# Changing a minibinder against an EthD family reductase

The starting design is a 64-residue minibinder that lays two helices against its target, an EthD family reductase from Chloroflexota.

Target sequence: MAGKRFGVVMGASVPGSYFALPEAEREAPGKAFEQLLARYAGKIDFVRRYWTRSFSAEVSDVFVIECDDLMDVHNFNQEFTQLLSAGGDPERFGKDVTIWVGVNPDA

Starting binder sequence: MSPEEAQRRTRQYRAAIAKARREWHESAGKSGKVVKEALNRLFAAQRDDLEFLTIVLEEELANH

The two are predicted to dock like this:
Amino acid sequence: MAGKRFGVVMGASVPGSYFALPEAEREAPGKAFEQLLARYAGKIDFVRRYWTRSFSAEVSDVFVIECDDLMDVHNFNQEFTQLLSAGGDPERFGKDVTIWVGVNPDA
Amino acid sequence: MSPEEAQRRTRQYRAAIAKARREWHESAGKSGKVVKEALNRLFAAQRDDLEFLTIVLEEELANH
């Protein structure tokens, strides 16, 4: 199966304050995240996800992503940032999303 | 472009992102318009970084 042209490793920080919320308050953001993934499923491939919160003060999750257009990753990151910050509130945002980008030599 | 030059320019884009992110965090408590404008500047800096990387990576593919 042919892969996409670009590989992206994305380090995301879900704030600890999110995990401290009551379960009922976490359901809507969780559903919104699943809907976000679904909106981008034809544009970016979410190859793998690793939980890193126990091993990194900077990121809670690492995603391995593939795409043919880096702007699809940018658009995903904009929506993801707004979701993590509850609509843009910097007081609710965790640490930065960090990305590393590469090209698939076999594409 | 050489890998060294690409890395140097990437550092400049990443510094611009860090500055815009700090300004967004410092906008906390200001009007919603000020906060939104700061966030949009962060998104623009991130976009500039990825547009540059697209050019570099497409040159890499073209040379293979």

From the binder's first helix, W24 lies against the target's T81, S85, G88, P90 and F93, while R21 forms a salt bridge with target D96. Along the second helix, F43, R47 and L50 meet a target helix around H74 and Q78. Farther on, L53, L57 and L61 rest on a target strand around V101 and V103, and E58 pairs with target R5.

All structures here, and all verdicts on whether binding rises, falls or holds, come from computation rather than measurement. Each design is built from and compared with the best so far, called the working design.

## R21Y, R47K, L50E and L61V

Q: Are R21Y, R47K, L50E and L61V together a good idea or a bad idea for binding?

A: A bad idea; predicted binding drops sharply, and the starting design stays. No reliable bound arrangement emerges. Putting a charged glutamate where binder L50 meets target H74 and I99 may be costly, but the four changes cannot be separated.

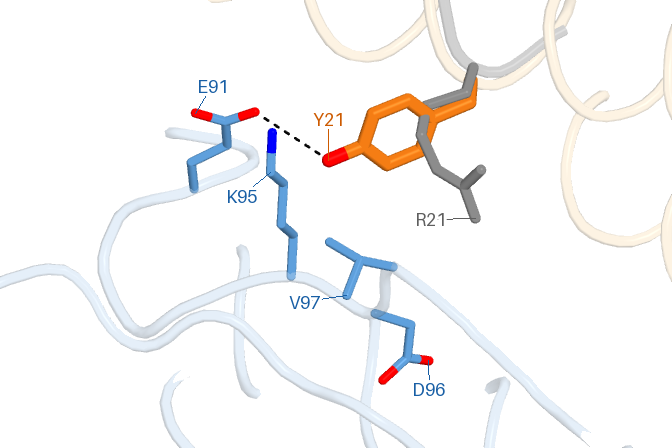
R21Y near target E91, K95, D96 and V97, with the old side chain gray, the new one orange and the target's residues blue. In every panel, a dashed line is a polar contact in that particular model; a bond that most other predictions lack is treated as absent in the text.

## H25I, A28N, T54M and L61M

Q: Can H25I, A28N, T54M and L61M be regarded as beneficial for engaging the target?

A: No, the set is predicted to be highly detrimental and is dropped. The original residues touch target F93, E91, L70 (faintly), and R5 and V103, respectively. The altered binder cannot be placed with confidence, leaving the cause unclear.

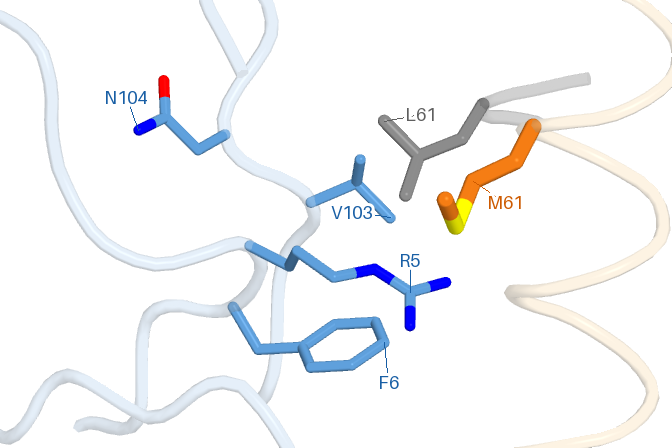
L61M beside target R5, F6, V103 and N104.

## A28Q, F43H, E58Q and L61F

Q: Do A28Q, F43H, E58Q and L61F make the binder–target association less stable?

A: Yes, the modelled association is far less stable, so none is kept. E58Q removes the charge that pairs with target R5, and F43H puts a more polar ring by target Q78, T81 and Q82. Either could matter, but no trustworthy complex is available to check.

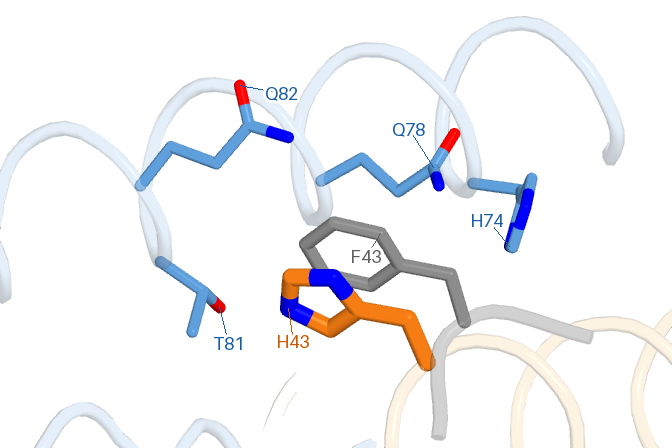
F43H beside target H74, Q78, T81 and Q82.

## W24M

Q: Does W24M do anything to binding at all?

A: Yes, it greatly weakens predicted binding, leaving no convincing complex, and W24 stays. Tryptophan spreads across target T81, S85, P90 and F93 and hydrogen-bonds to the backbone of G88. Methionine has neither the broad ring nor its NH donor, which probably explains the loss.

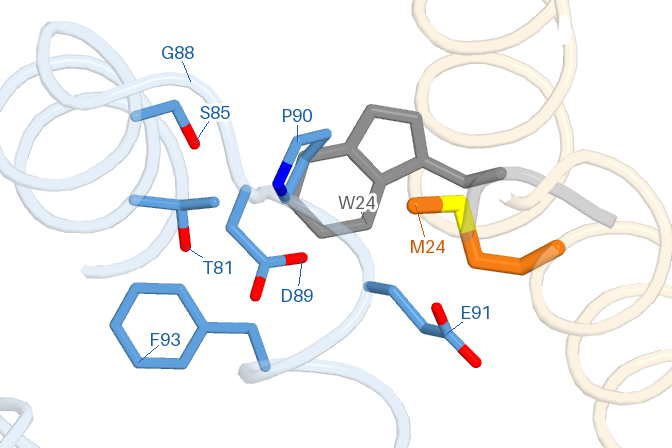
W24M among target T81, S85, G88, P90 and F93.

## H25R

Q: Does H25R hurt or help binding to the target?

A: Neither, by prediction, and H25 stays. Histidine leans on target F93, whereas arginine hydrogen-bonds to the backbone of target G94. One contact seems to make up for the other.

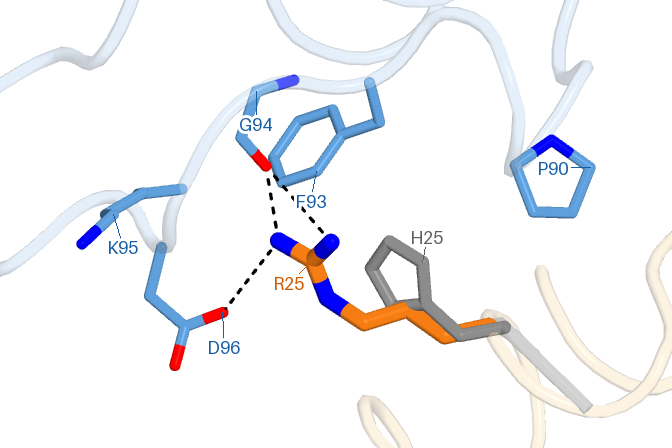
H25R near target F93, G94 and K95.

## V35Q

Q: Is V35Q a good idea or a bad idea for binding?

A: A good idea; predicted affinity rises, and this becomes the working design. Valine, in the second helix, only grazes target G88 and P90. Glutamine settles against P90, so its longer reach to that loop may be the benefit. Binder L57 meanwhile loses touch with target G102.

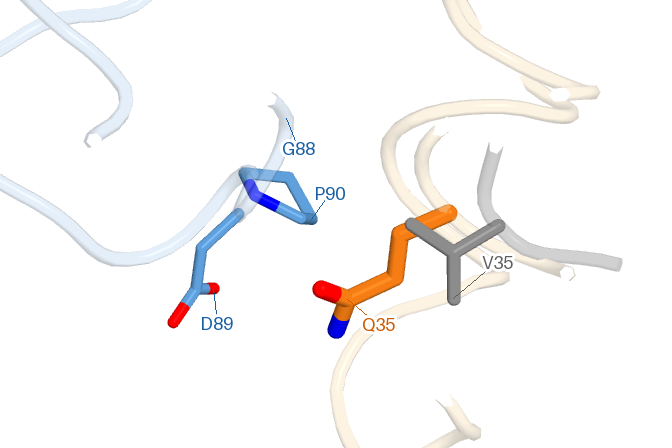
V35Q beside target G88, D89 and P90.

## L50F

Q: Can L50F be counted as beneficial for engaging the target?

A: Yes, it is predicted to be beneficial and joins the working design. Leucine's steady contact at this point is target H74. Phenylalanine also reaches L70, M71, V73 and I99, apparently filling a largely hydrophobic patch between target helix and strand. Binder L57 regains target G102, and binder L61 picks up target F6.

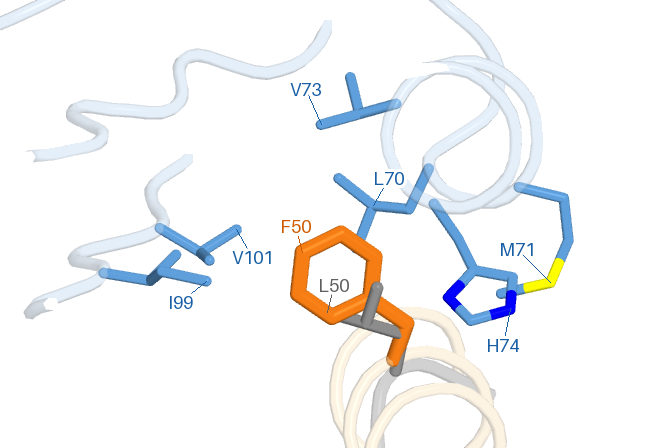
L50F among target L70, M71, V73, H74, I99 and V101.

## T10I, V34A, K36Q and I55P

Q: Do T10I, V34A, K36Q and I55P make the association less stable?

A: No, the computed association becomes more stable, and all four are carried forward. Binder K36 just brushes target G87, whereas Q36 hydrogen-bonds to target Q82. Positions 10, 34 and 55 make no lasting target contact before or after.

Elsewhere, binder L57 gains target L70 and binder H64 gains target P105, while F43 loses target Q82 and L61 loses target F6 and V103. Proline often bends a helix, so P55 might contribute to these shifts, but no single change can be credited.

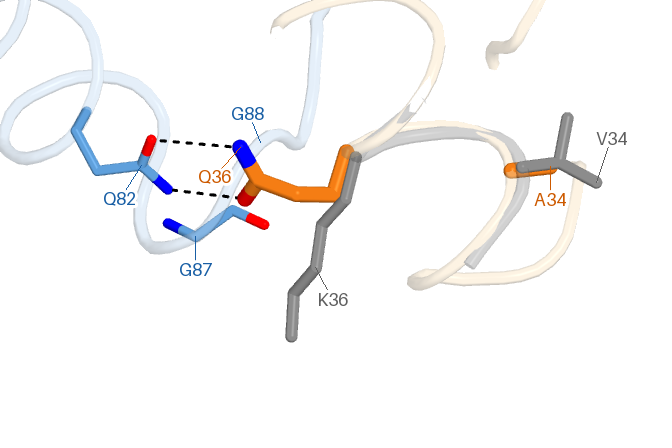
K36Q and V34A with target Q82, G87 and G88.

## W24Y, Q35V, Q36K and F50L

Q: Do W24Y, Q35V, Q36K and F50L affect binding at all?

A: Yes, they weaken predicted binding severely and are discarded. Of tryptophan's target partners, Y24 keeps only P90. V35 loses target P90, K36 loses the bond to target Q82, and L50 gives up target V73, I99 and V101. Three of these changes undo ones kept earlier, and the damage cannot be apportioned.

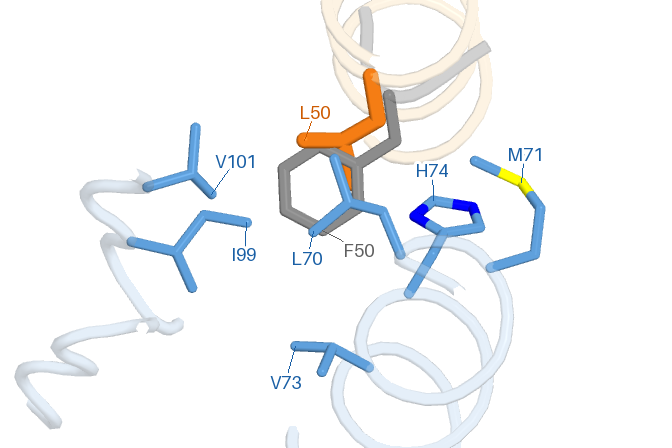
F50L among target L70, M71, V73, H74, I99 and V101.

## L57D

Q: Does L57D hurt or help binding?

A: It hurts badly in the prediction, with no dependable placement of the binder, so L57 remains. Leucine sits among target F6, L70, V101 and V103. A short, charged aspartate would likely shed water there without finding a polar partner.

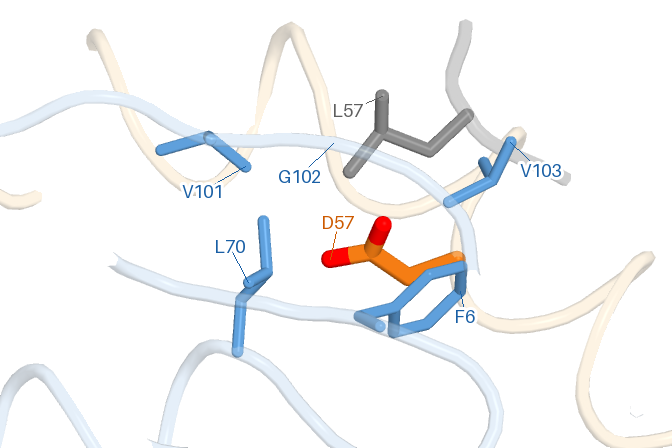
L57D, laid onto the earlier design's pose, near target F6, L70, V101 and V103.

## L39V, F43Y, F50Y and L57I

Q: Are L39V, F43Y, F50Y and L57I a good idea or a bad one?

A: A bad one; expected affinity falls steeply, and the working design stands. Binder L39 only skims the target, but F43, F50 and L57 lie firmly against it. Added hydroxyls or altered branching may fit poorly, though without a credible complex the culprit is unknown.

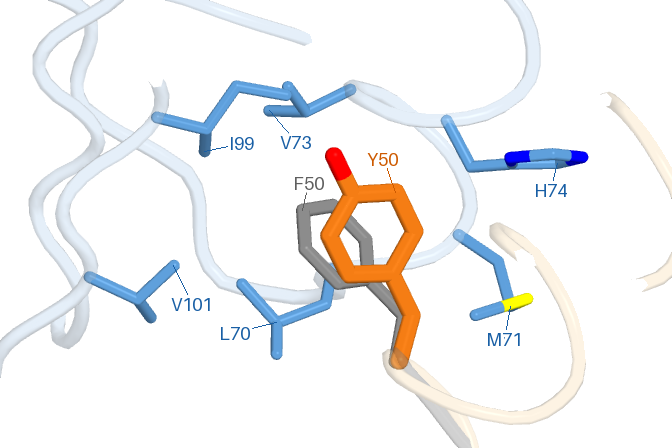
F50Y, laid onto the earlier design's pose, near target L70, M71, V73, H74, I99 and V101.

## R21Y

Q: Can R21Y alone be regarded as beneficial?

A: No, it is predicted to be inconsequential and is not adopted. By now binder R21 rests on target V97 rather than pairing with D96. Tyrosine keeps V97, adds target K95 and hydrogen-bonds to the backbone of G94, while binder H25 bonds to the backbone of target P90. The contacts do not explain why these additions bring no gain.

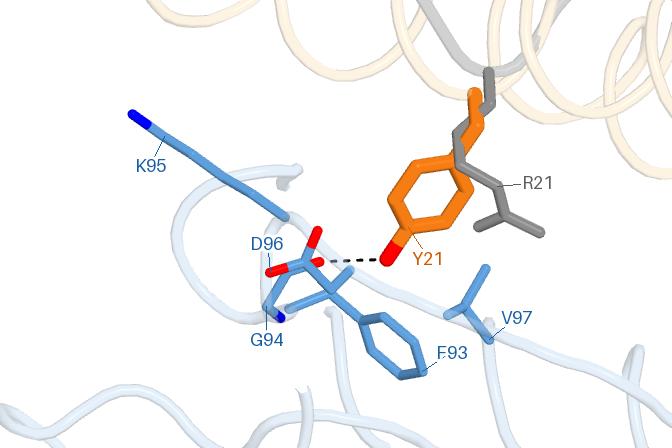
R21Y near target G94, K95, D96 and V97.

## F50H

Q: Does F50H make the association less stable?

A: Yes, much less stable in the model, which finds no clear way to seat the binder. F50 stays. Histidine is also a ring, but it is smaller and more polar, and probably suits target L70, M71, V73, I99 and V101 poorly.

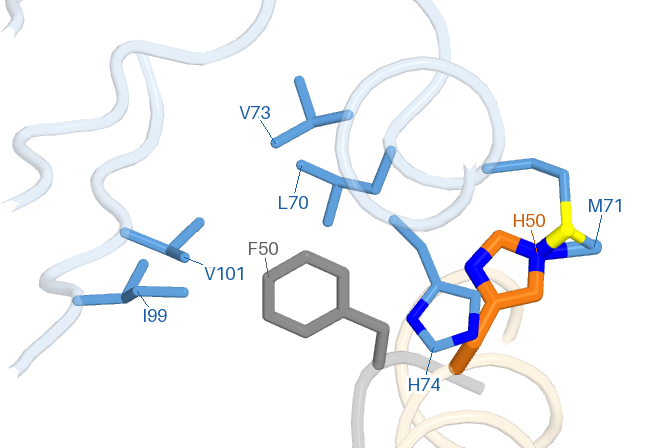
F50H among target L70, M71, V73, H74, I99 and V101.

## R47I

Q: Does R47I do anything to binding?

A: Yes, it weakens predicted binding greatly and is not kept. Arginine lies along target H74 and hydrogen-bonds to H74 and Q78. Isoleucine still touches H74 but makes neither bond. Binder W24 also loses target G88 and F93, suggesting a disturbance that spreads along the interface.

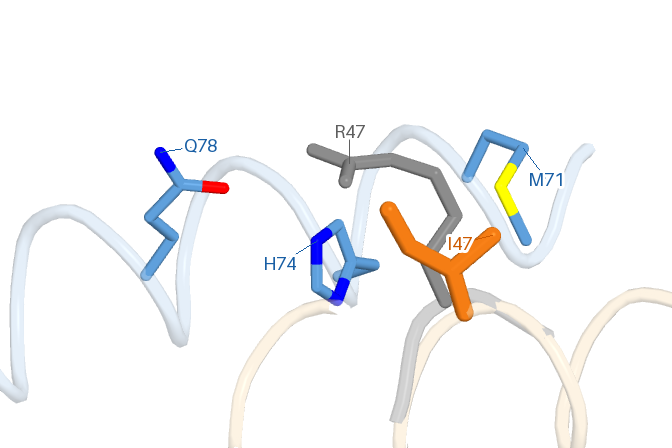
R47I beside target M71, H74 and Q78.

## R47K

Q: Does R47K hurt or help?

A: Neither; predicted binding holds, and R47 remains. Like isoleucine, lysine touches target H74 without arginine's hydrogen bonds, so those bonds seem dispensable. What probably matters is the long, flexible, positively charged side chain that lysine and arginine share.

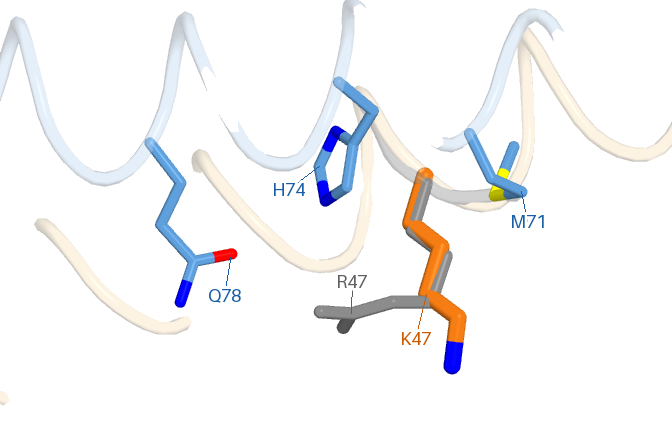
R47K beside target M71, H74 and Q78.

## Q35L, L39H, R47Y and L57Y

Q: Are Q35L, L39H, R47Y and L57Y a good idea or a bad idea?

A: A bad idea; computed binding falls far, no well-defined complex appears, and the set is dropped. R47Y removes the charge beside target H74, and L57Y may crowd target F6 and V101. Their effects cannot be separated from those of Q35L and L39H.

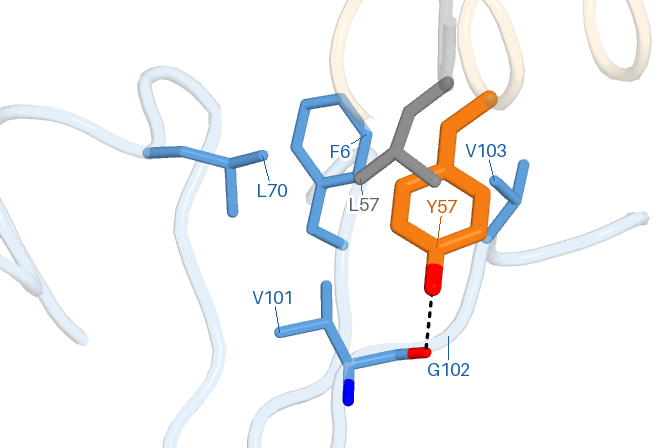
L57Y near target F6, L70, V101 and V103.

## The final design

The best design overall carries T10I, V34A, V35Q, K36Q, L50F and I55P. It is predicted to bind far better than the start, with a confidently modelled interface.

Final binder sequence: MSPEEAQRRIRQYRAAIAKARREWHESAGKSGKAQQEALNRLFAAQRDDFEFLTPVLEEELANH

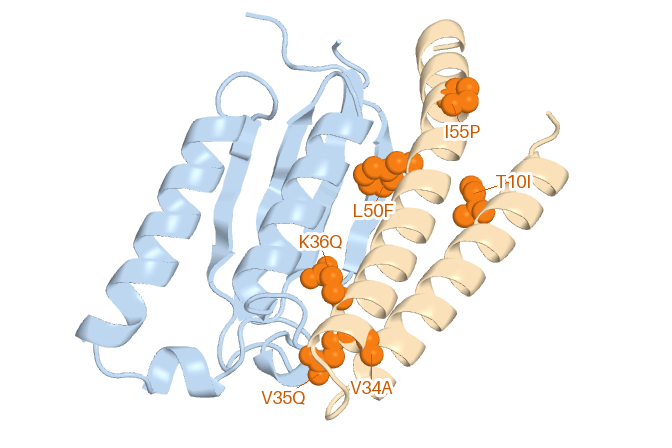
The whole final complex, with the target pale blue, the binder pale orange and side chains that differ from the start as orange spheres.

## What this target wants

The predictions favor tryptophan at binder position 24, covering the target loop around P90 and bonding to G88. They favor phenylalanine at 50 and leucine at 57 for the hydrophobic surface around target L70 and V101, and arginine or lysine at 47 beside target H74.

Glutamine at 35 is favored over valine for reaching target P90. Glutamine at 36 bonds to target Q82, though its benefit is never isolated. Binder positions 21 and 25 appear more forgiving, accepting tyrosine and arginine respectively.

The predictions argue against giving up the large ring at 24, placing polar or charged side chains at 50 or 57, and putting a short, branched hydrophobic residue at 47.